The target is a DUF4142 domain-containing protein from Dactylosporangium: MPTDMPVPTDTATPAPTDSPSDTPAPTDTAASGPLSAQDSAFVLAAGYGGNFEVAAGSLAKARGYSAGVRDFGAKMISDHNRAGTKLSILAKSLGTSTPDLPDSAQQNIINAWSRLEGLLFDCAYVPAEYLDHLGAVALFENEAAHGDNPDLVRFARETLPTLQEHKRMITSALSALDCNG

The starting design is a 66-residue minibinder: KKLKVEVYEMPKEEFFEKFGIKSEEELKERFLVPSKDEDGEYEVLIDPNFGSLGFSDKVLFMIIRR

Predicted starting complex, target first:
């Protein structure tokens, strides 16, 4: 029985990147050799997340009750396909690869949402997308700040404005959502 | 009436203990977990982004009350 919740956050904020600095001006030598654990985890998480957003976006474009959700879905397809292609090419150049599909948990979510219609679809999709984009922004912020491979750091940094735009859009959709019909 | 939502992050082992989750496999099958406390019924929505599970030892989740 969960009665002792931590203090809620309005967002899934990544760990602060500005701890008291024990990092003098780093020597920014381009990383060579195998990917670090940090970078490898980023490639997998960003790859799976993007695949999920494309699949979920396809459902939202087709089934979204509100025009805002349908438009958001179309944007998820476009922007996450573009980002996923860039990441896939970069991963290959670094000796690794991105996944081709959402992971099994994400596929379960897609399947569940595929059975929803009308406002019920929006009421499942919108809160989950809000949460997911909080996590996505945090993931990319962490890589931009703490990644070891400079190409992945650049990719994360360059993709963040798009994710922040998505977060703003879904925040507005969540604020407009009324699920007590 | 709008959804009341609150977002949290906690260590994976703490999340499993607090919400009675037995394994990652259960978590992957139950991304939306109904629950209740003294204030009533609520839902626990787990971040669909696999990165929270694979990137970090923490779970990002949302409490949804109607």
């Amino acid at each position: 029985m969960p009665t002792d919740m931590p203090v809620p956050t309005d967002t899934a904020t990544p760990a602060p990147t500005d701890s008291p600095s024990d990092t003098p001006a780093p020597t920014d030598t381009a990383a060579s050799g195998p990917l670090s654990a940090q970078d490898s985890a980023f490639v997998l998480a960003a790859g799976y997340g993007g695949n999920f957003e494309v699949a979920a976006g396809s459902l939202a474009k087709a089934r979204g009750y509100s025009a805002g959700v349908r438009d958001f879905g179309a944007k998820m397809i476009s922007d996450h396909n573009r980002a996923g292609t860039k990441l896939s090419i970069l991963a290959k150049s670094l000796g690794t690869s991105t996944p081709d599909l959402p992971d099994s948990a994400q596929q379960n979510i897609i399947n569940a949402w595929s059975r929803l219609e009308g406002l019920l679809f929006d009421c499942a999709y919108v809160p989950a997308e809000y949460l997911d984009h909080l996590g996505a922004v945090a993931l990319f912020e962490n890589e931009a700040a703490h990644g070891d491979n400079p190409d992945l750091v650049r990719f994360a940094r360059e993709t963040l404005p798009t994710l922040q735009e998505h977060k703003r859009m879904i925040t507005s959709a969540l604020s407009a959502l009324d699920c007590n019909g | 009436k709008k959804l009341k939502v609150e977002v949290y992050e906690m260590p994976k082992e703490e999340f499993f203990e607090k919400f009675g989750i037995k394994s990652e496999e259960e978590l992957k099958e139950r991304f939306l977990v109904p629950s209740k406390d003294e204030d009533g019924e609520y839902e626990v929505l787990i971040d669909p982004n696999f990165g929270s599970l694979g990137f970090s030892d923490k779970v990002l989740f949302m409490i949804i009350r109607r």

The site combines a helical surface with the target's two tails. The binder's V7, L45, L60 and M62 cover a hydrophobic patch around target L131, while its loop at P48 reaches target Q106 and D132. Its first strand runs along target M5 to T9, and its N-terminus meets target S175 to N180.

All structures and changes in binding described here are predicted, not measured.

## Candidate 1: E6->K

The complex with the binder bearing E6->K is likely far looser than with the starting design. E6, on the first strand, rests against target P8. Lysine reverses its charge, and no reliable complex emerges. A proline contact does not explain so large a loss.

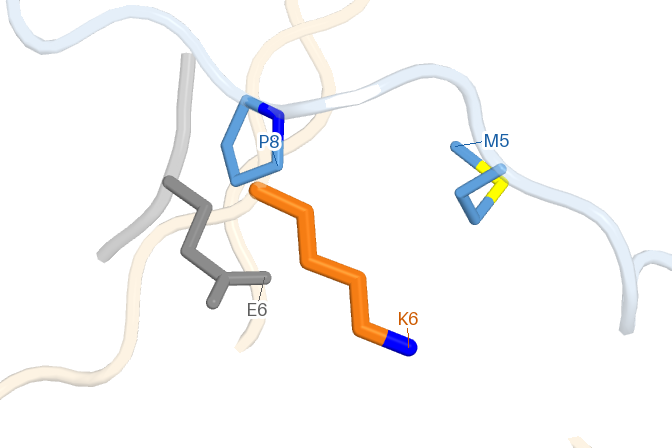
E6->K laid onto the earlier pose near target M5 and P8, with the old side chain gray, the new one orange and target residues blue. Only one of the repeated predictions is pictured each time, with dashes for its possible hydrogen bonds; a bond that most other predictions lack is treated as absent in the text.

## Candidate 2: F61->W

Predicted binding strength for F61->W is far lower than for the current lead, still the starting design. F61, on the fourth strand, lies against target M5, whereas tryptophan only grazes target L131. The binder shifts and loses its backbone hydrogen bond to target T9, suggesting that the larger ring fits poorly.

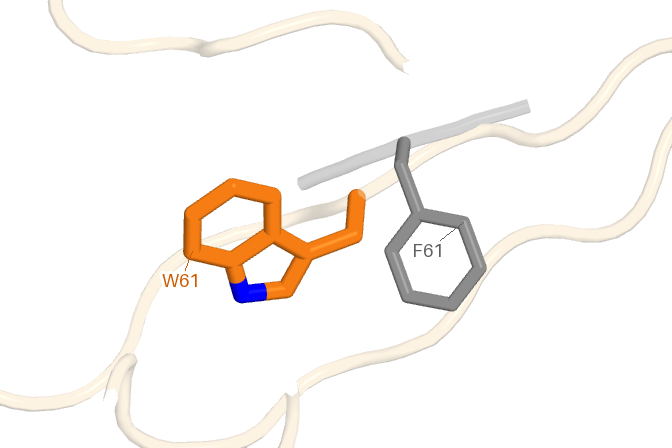
F61->W, with the old binder laid onto the new pose and no target residue close enough to draw.

## Candidate 3: F31->Q

Introducing F31->Q is expected to lower binding sharply. This loop phenylalanine covers target I109 and A112, and with glutamine the complex cannot be modelled with confidence. A polar amide is probably a poor partner for those nonpolar side chains.

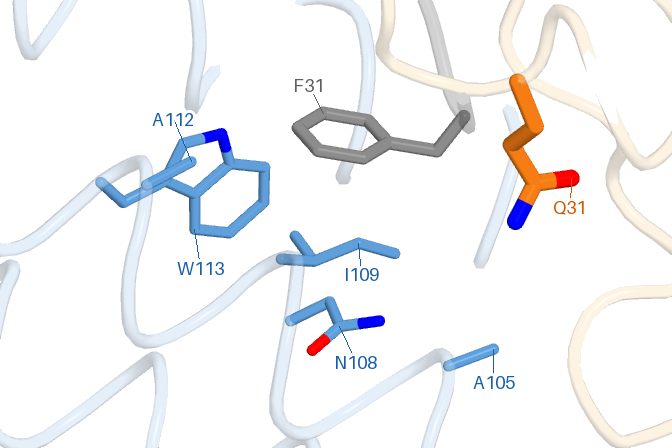
F31->Q beside target A105, N108, I109, A112 and W113.

## Candidate 4: F50->I

With F50->I, the binder is predicted to perform like the current lead. Neither residue at this loop position holds a steady target contact. The pose shifts and some first-strand contacts go, at no evident cost. The swap is not kept.

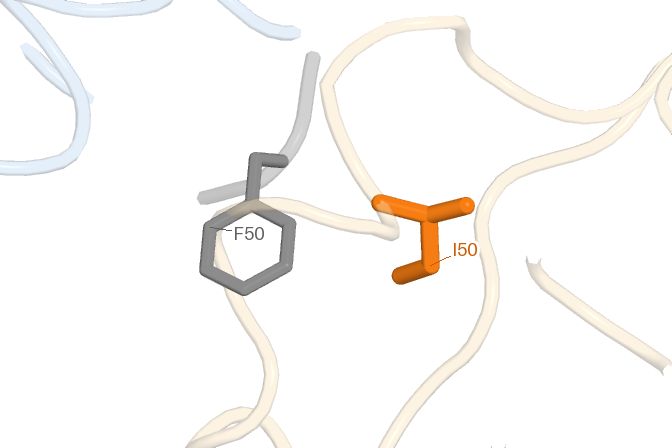
F50->I, with the old binder laid onto the new pose and no target residue within drawing range.

## Candidate 5: N49->S

Against the target, the N49->S variant performs better than the current lead in the prediction. The loop asparagine only brushes target G49, Q106 and D132. Serine hydrogen-bonds to Q106 and D132, and its backbone also bonds to D132. The shorter side chain seems to seat the loop in this polar spot, and the binder's P48 gains contact with target A128. This candidate becomes the current lead.

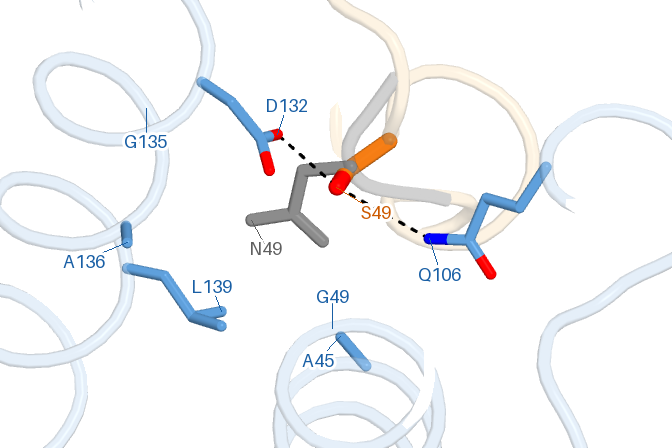
N49->S among target residues including G49, Q106 and D132.

## Candidate 6: R66->A

The complex carrying R66->A is likely much looser than with the current lead. The binder's C-terminal arginine makes only glancing contact with target C179 and N180, yet alanine leaves no dependable pose. Such light contacts do not account for the result.

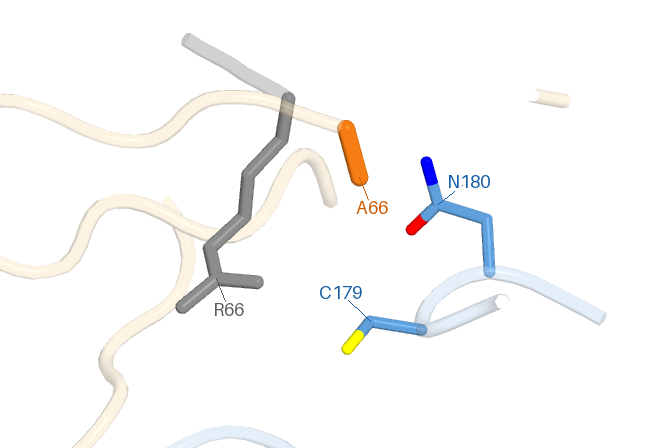
R66->A near target C179 and N180.

## Candidate 7: L3->N

Computed binding for L3->N is far weaker than for the current lead. L3, in the binder's N-terminal loop, sits against target C179. Asparagine keeps that contact, but the binder moves and loses contacts with target A105, P127 and A128. A polar group may anchor this end less well than leucine.

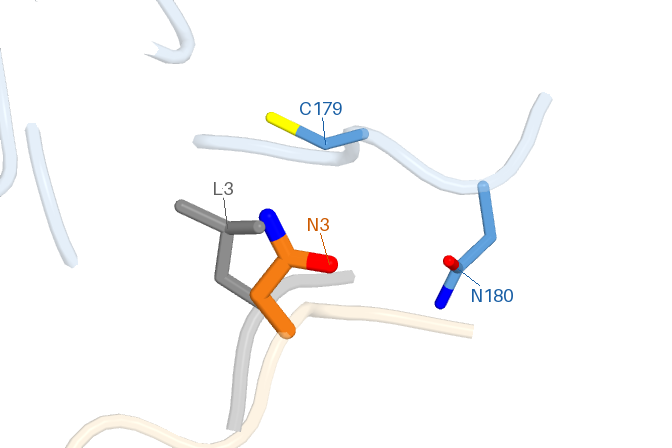
L3->N near target C179 and N180, with the old binder laid onto the new pose.

## Candidate 8: V33->F

Introducing V33->F is predicted to raise binding. Neither residue at this second-strand position steadily touches the target, and the binder's S52 loses contact with target A45. The contacts do not explain the gain, though the larger ring might improve the binder's internal packing. The swap joins N49->S in the current lead.

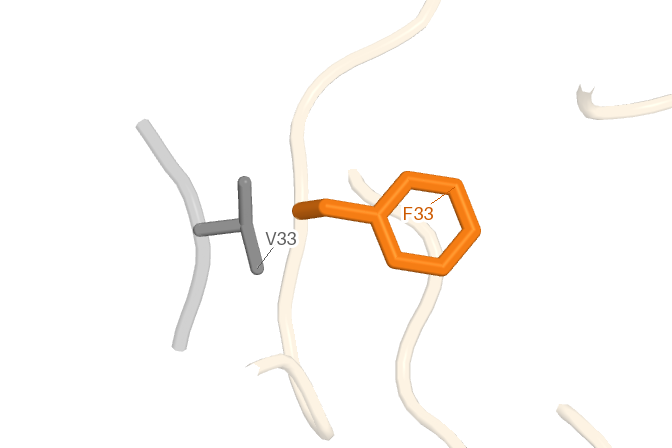
V33->F, with no target residue near enough to show.

## Candidate 9: E9->Q

With E9->Q, the binder is expected to underperform the current lead by a wide margin. E9, on the first strand, has no steady target contact, yet its neutral counterpart yields no trustworthy pose. The charge may matter, but the contacts do not show why.

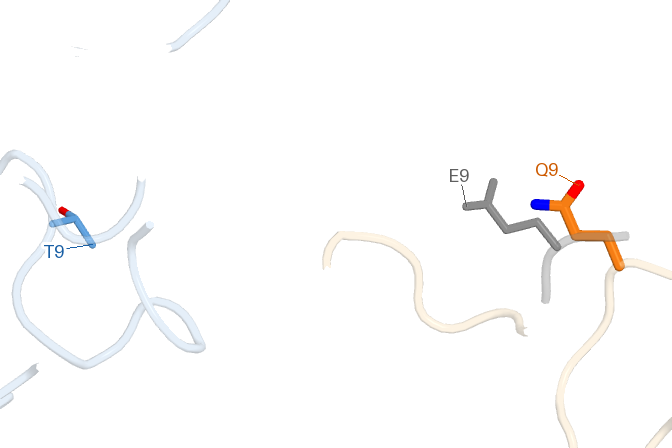
E9->Q beside target T9.

## Candidate 10: G51->N

The G51->N variant is predicted to perform on par with the current lead. In the binder's third helix, glycine skims target D103, and asparagine skims both D103 and A105. There appears to be room for a side chain but little for it to grip. Glycine stays.

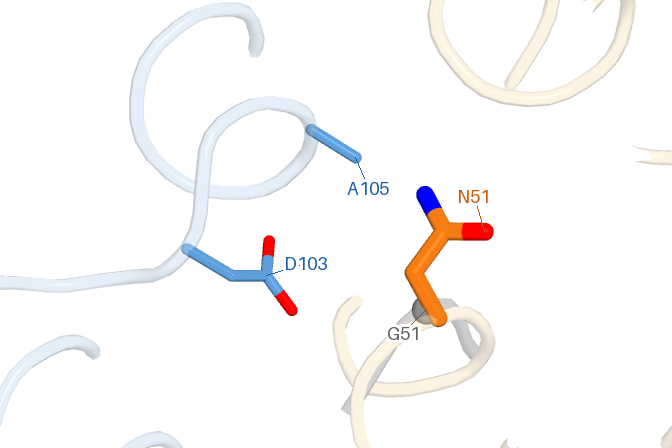
G51->N near target D103 and A105.

## Candidate 11: D47->E

The complex with D47->E is likely about as tight as with the current lead. D47, in a loop, lies against target L131 and close to the like charge of target D132. Glutamate preserves both features, while hydrogen bonds gained and lost elsewhere seem to balance. Aspartate stays.

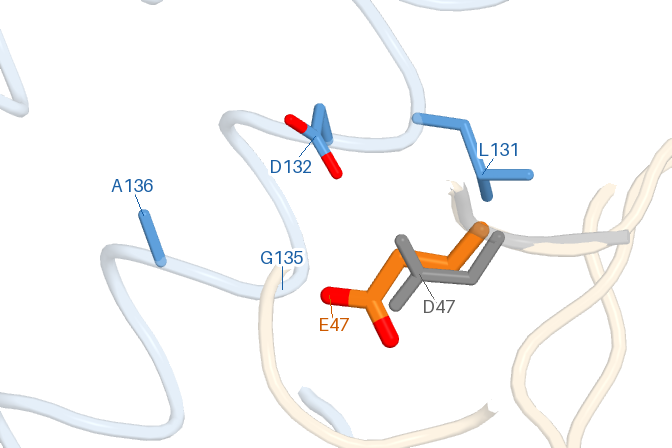
D47->E beside target L131, D132, G135 and A136.

## Candidate 12: L3->A

Modelled binding strength for L3->A is lower than for the current lead. Alanine gives up leucine's contact with target C179, the pose shifts, and the binder's K1 lets go of target D178 and N180. Together with the asparagine result, this suggests that position 3 needs both reach and hydrophobicity.

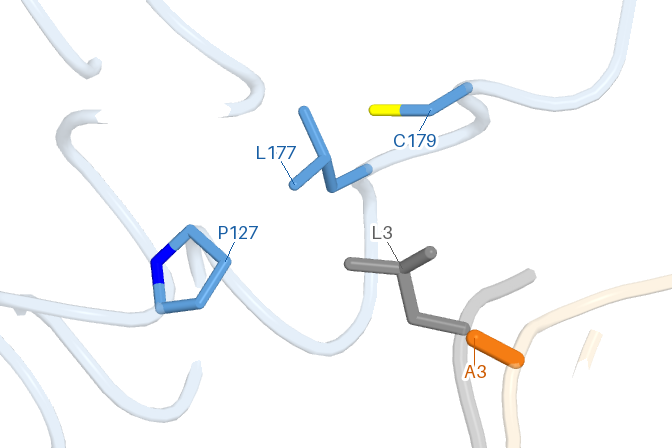
L3->A near target P127, L177 and C179.

## Candidate 13: S52->Y

Introducing S52->Y is expected to strengthen binding. The serine, in the third helix, touches target Y48 and hydrogen-bonds to target D103. Tyrosine instead lies against target A138. The binder's F50 now meets target A105 and Q106, and its S49 gains a backbone hydrogen bond to Q106. These gains plausibly outweigh the lost contacts, and the swap enters the current lead.

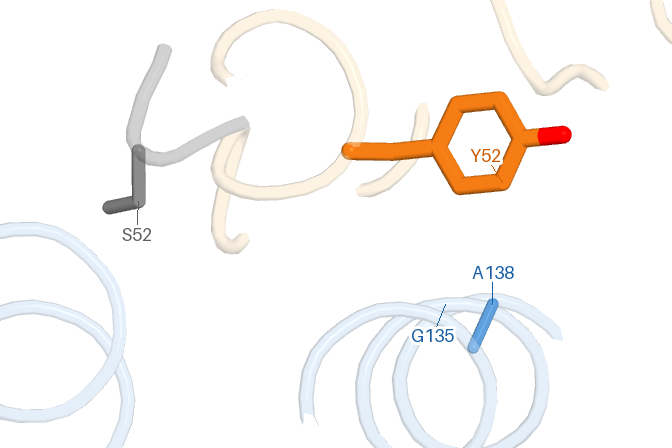
S52->Y near target G135 and A138, with the old binder laid onto the new pose.

## Candidate 14: D47->K

With D47->K, the binder falls far behind the current lead in predicted binding. A positive charge near target D132 looks attractive, but lysine leaves target L131 for A128. The pose shifts, and the binder's L45 loses target P127, A128 and L131. Disrupting that hydrophobic patch probably costs more than relieving the repulsion gains.

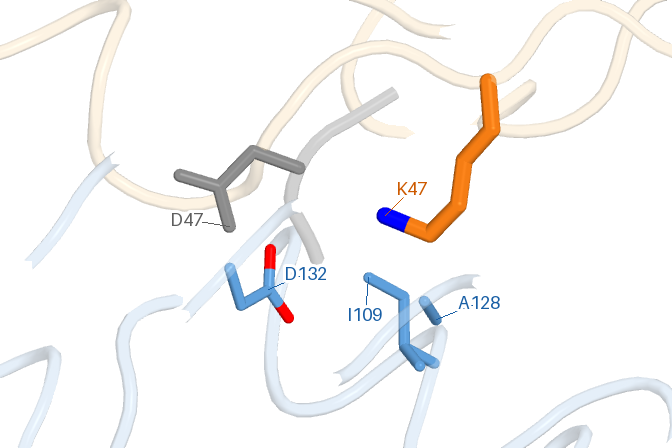
D47->K near target I109, A128 and D132, with the old binder laid onto the new pose.

## Candidate 15: E6->S

The E6->S variant is predicted to perform far worse than the current lead. E6 by now hardly reaches target P8, yet serine, like lysine, gives no reliable complex. Both swaps remove a negative charge, which may matter in a way the contacts do not reveal.

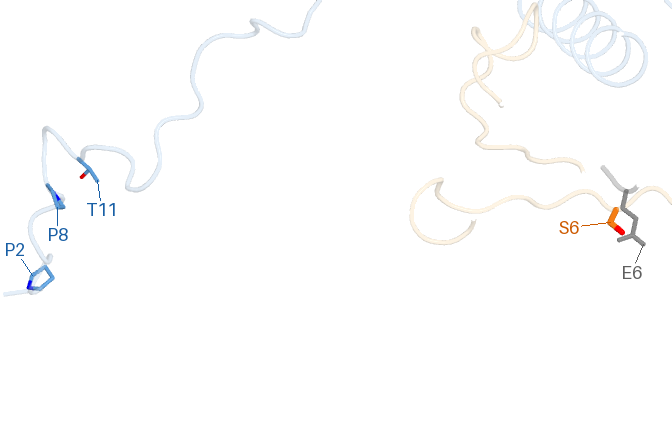
E6->S near target P2, P8 and T11.

## Candidate 16: D47->A

The complex with D47->A is likely looser than with the current lead. Alanine keeps the contact with target L131 and removes the like charge beside target D132. However, the binder shifts, its S49 and F50 lose their hold on target Q106, and F50 also leaves target A105. Since only glutamate matches aspartate, an acidic side chain may help position this loop.

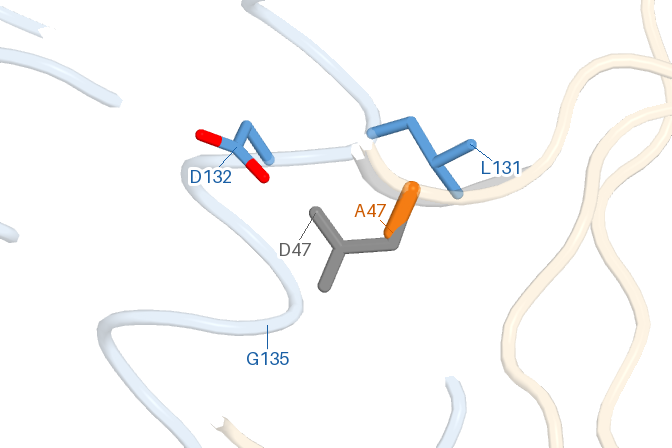
D47->A beside target L131, D132 and G135.

## Candidate 17: Y8->S

Predicted binding for Y8->S is level with the current lead. The first-strand tyrosine spreads across target M5, P6, V7 and P8. Serine makes no steady contact, while the binder's V7 gains target Y130. Extensive contact with this probably flexible tail seems to contribute little. Tyrosine stays.

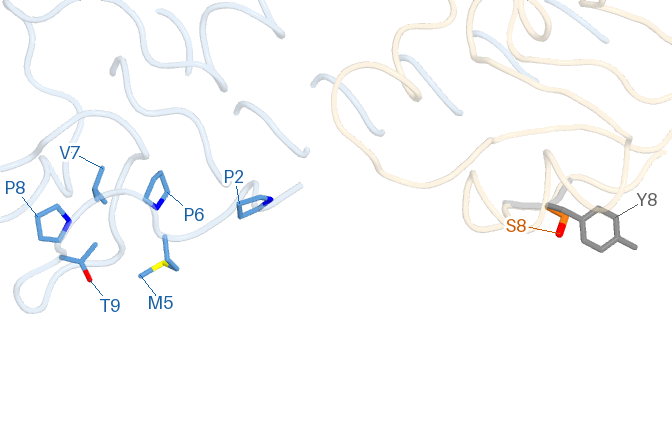
Y8->S beside target P2 and M5 through T9.

## What the target wants

The best design carries V33->F/N49->S/S52->Y. It has a confidently modelled interface and is predicted to bind far better than the starting design.

Its sequence is: KKLKVEVYEMPKEEFFEKFGIKSEEELKERFLFPSKDEDGEYEVLIDPSFGYLGFSDKVLFMIIRR

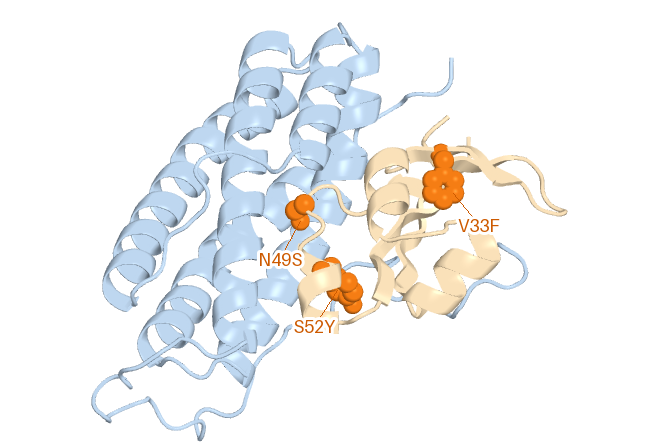
The final complex, with the target pale blue, the binder pale orange and the changed side chains as orange spheres.

In the models, the binder's hydrophobic V7, L45, L60 and M62 cover the patch around target L131, and its F55 lies against target L139, although none of these was swapped. Around them, the predictions favor serine at binder position 49 to hydrogen-bond with target D132, tyrosine at 52 against target A138, phenylalanine at 31 on target I109, and leucine at 3 against target C179. They also favor an acid at binder position 47, despite the nearby like charge, and phenylalanine at 33, away from the interface.

The predictions argue against polar replacements at binder positions 3 and 31, alanine at 3 or 47, lysine at 47 and tryptophan at 61. They also favor keeping the binder's E6, E9 and R66, whose importance the contacts leave unexplained. Its positions 8 and 51 tolerate the swaps tried, as does 50 before it gains steady target contacts.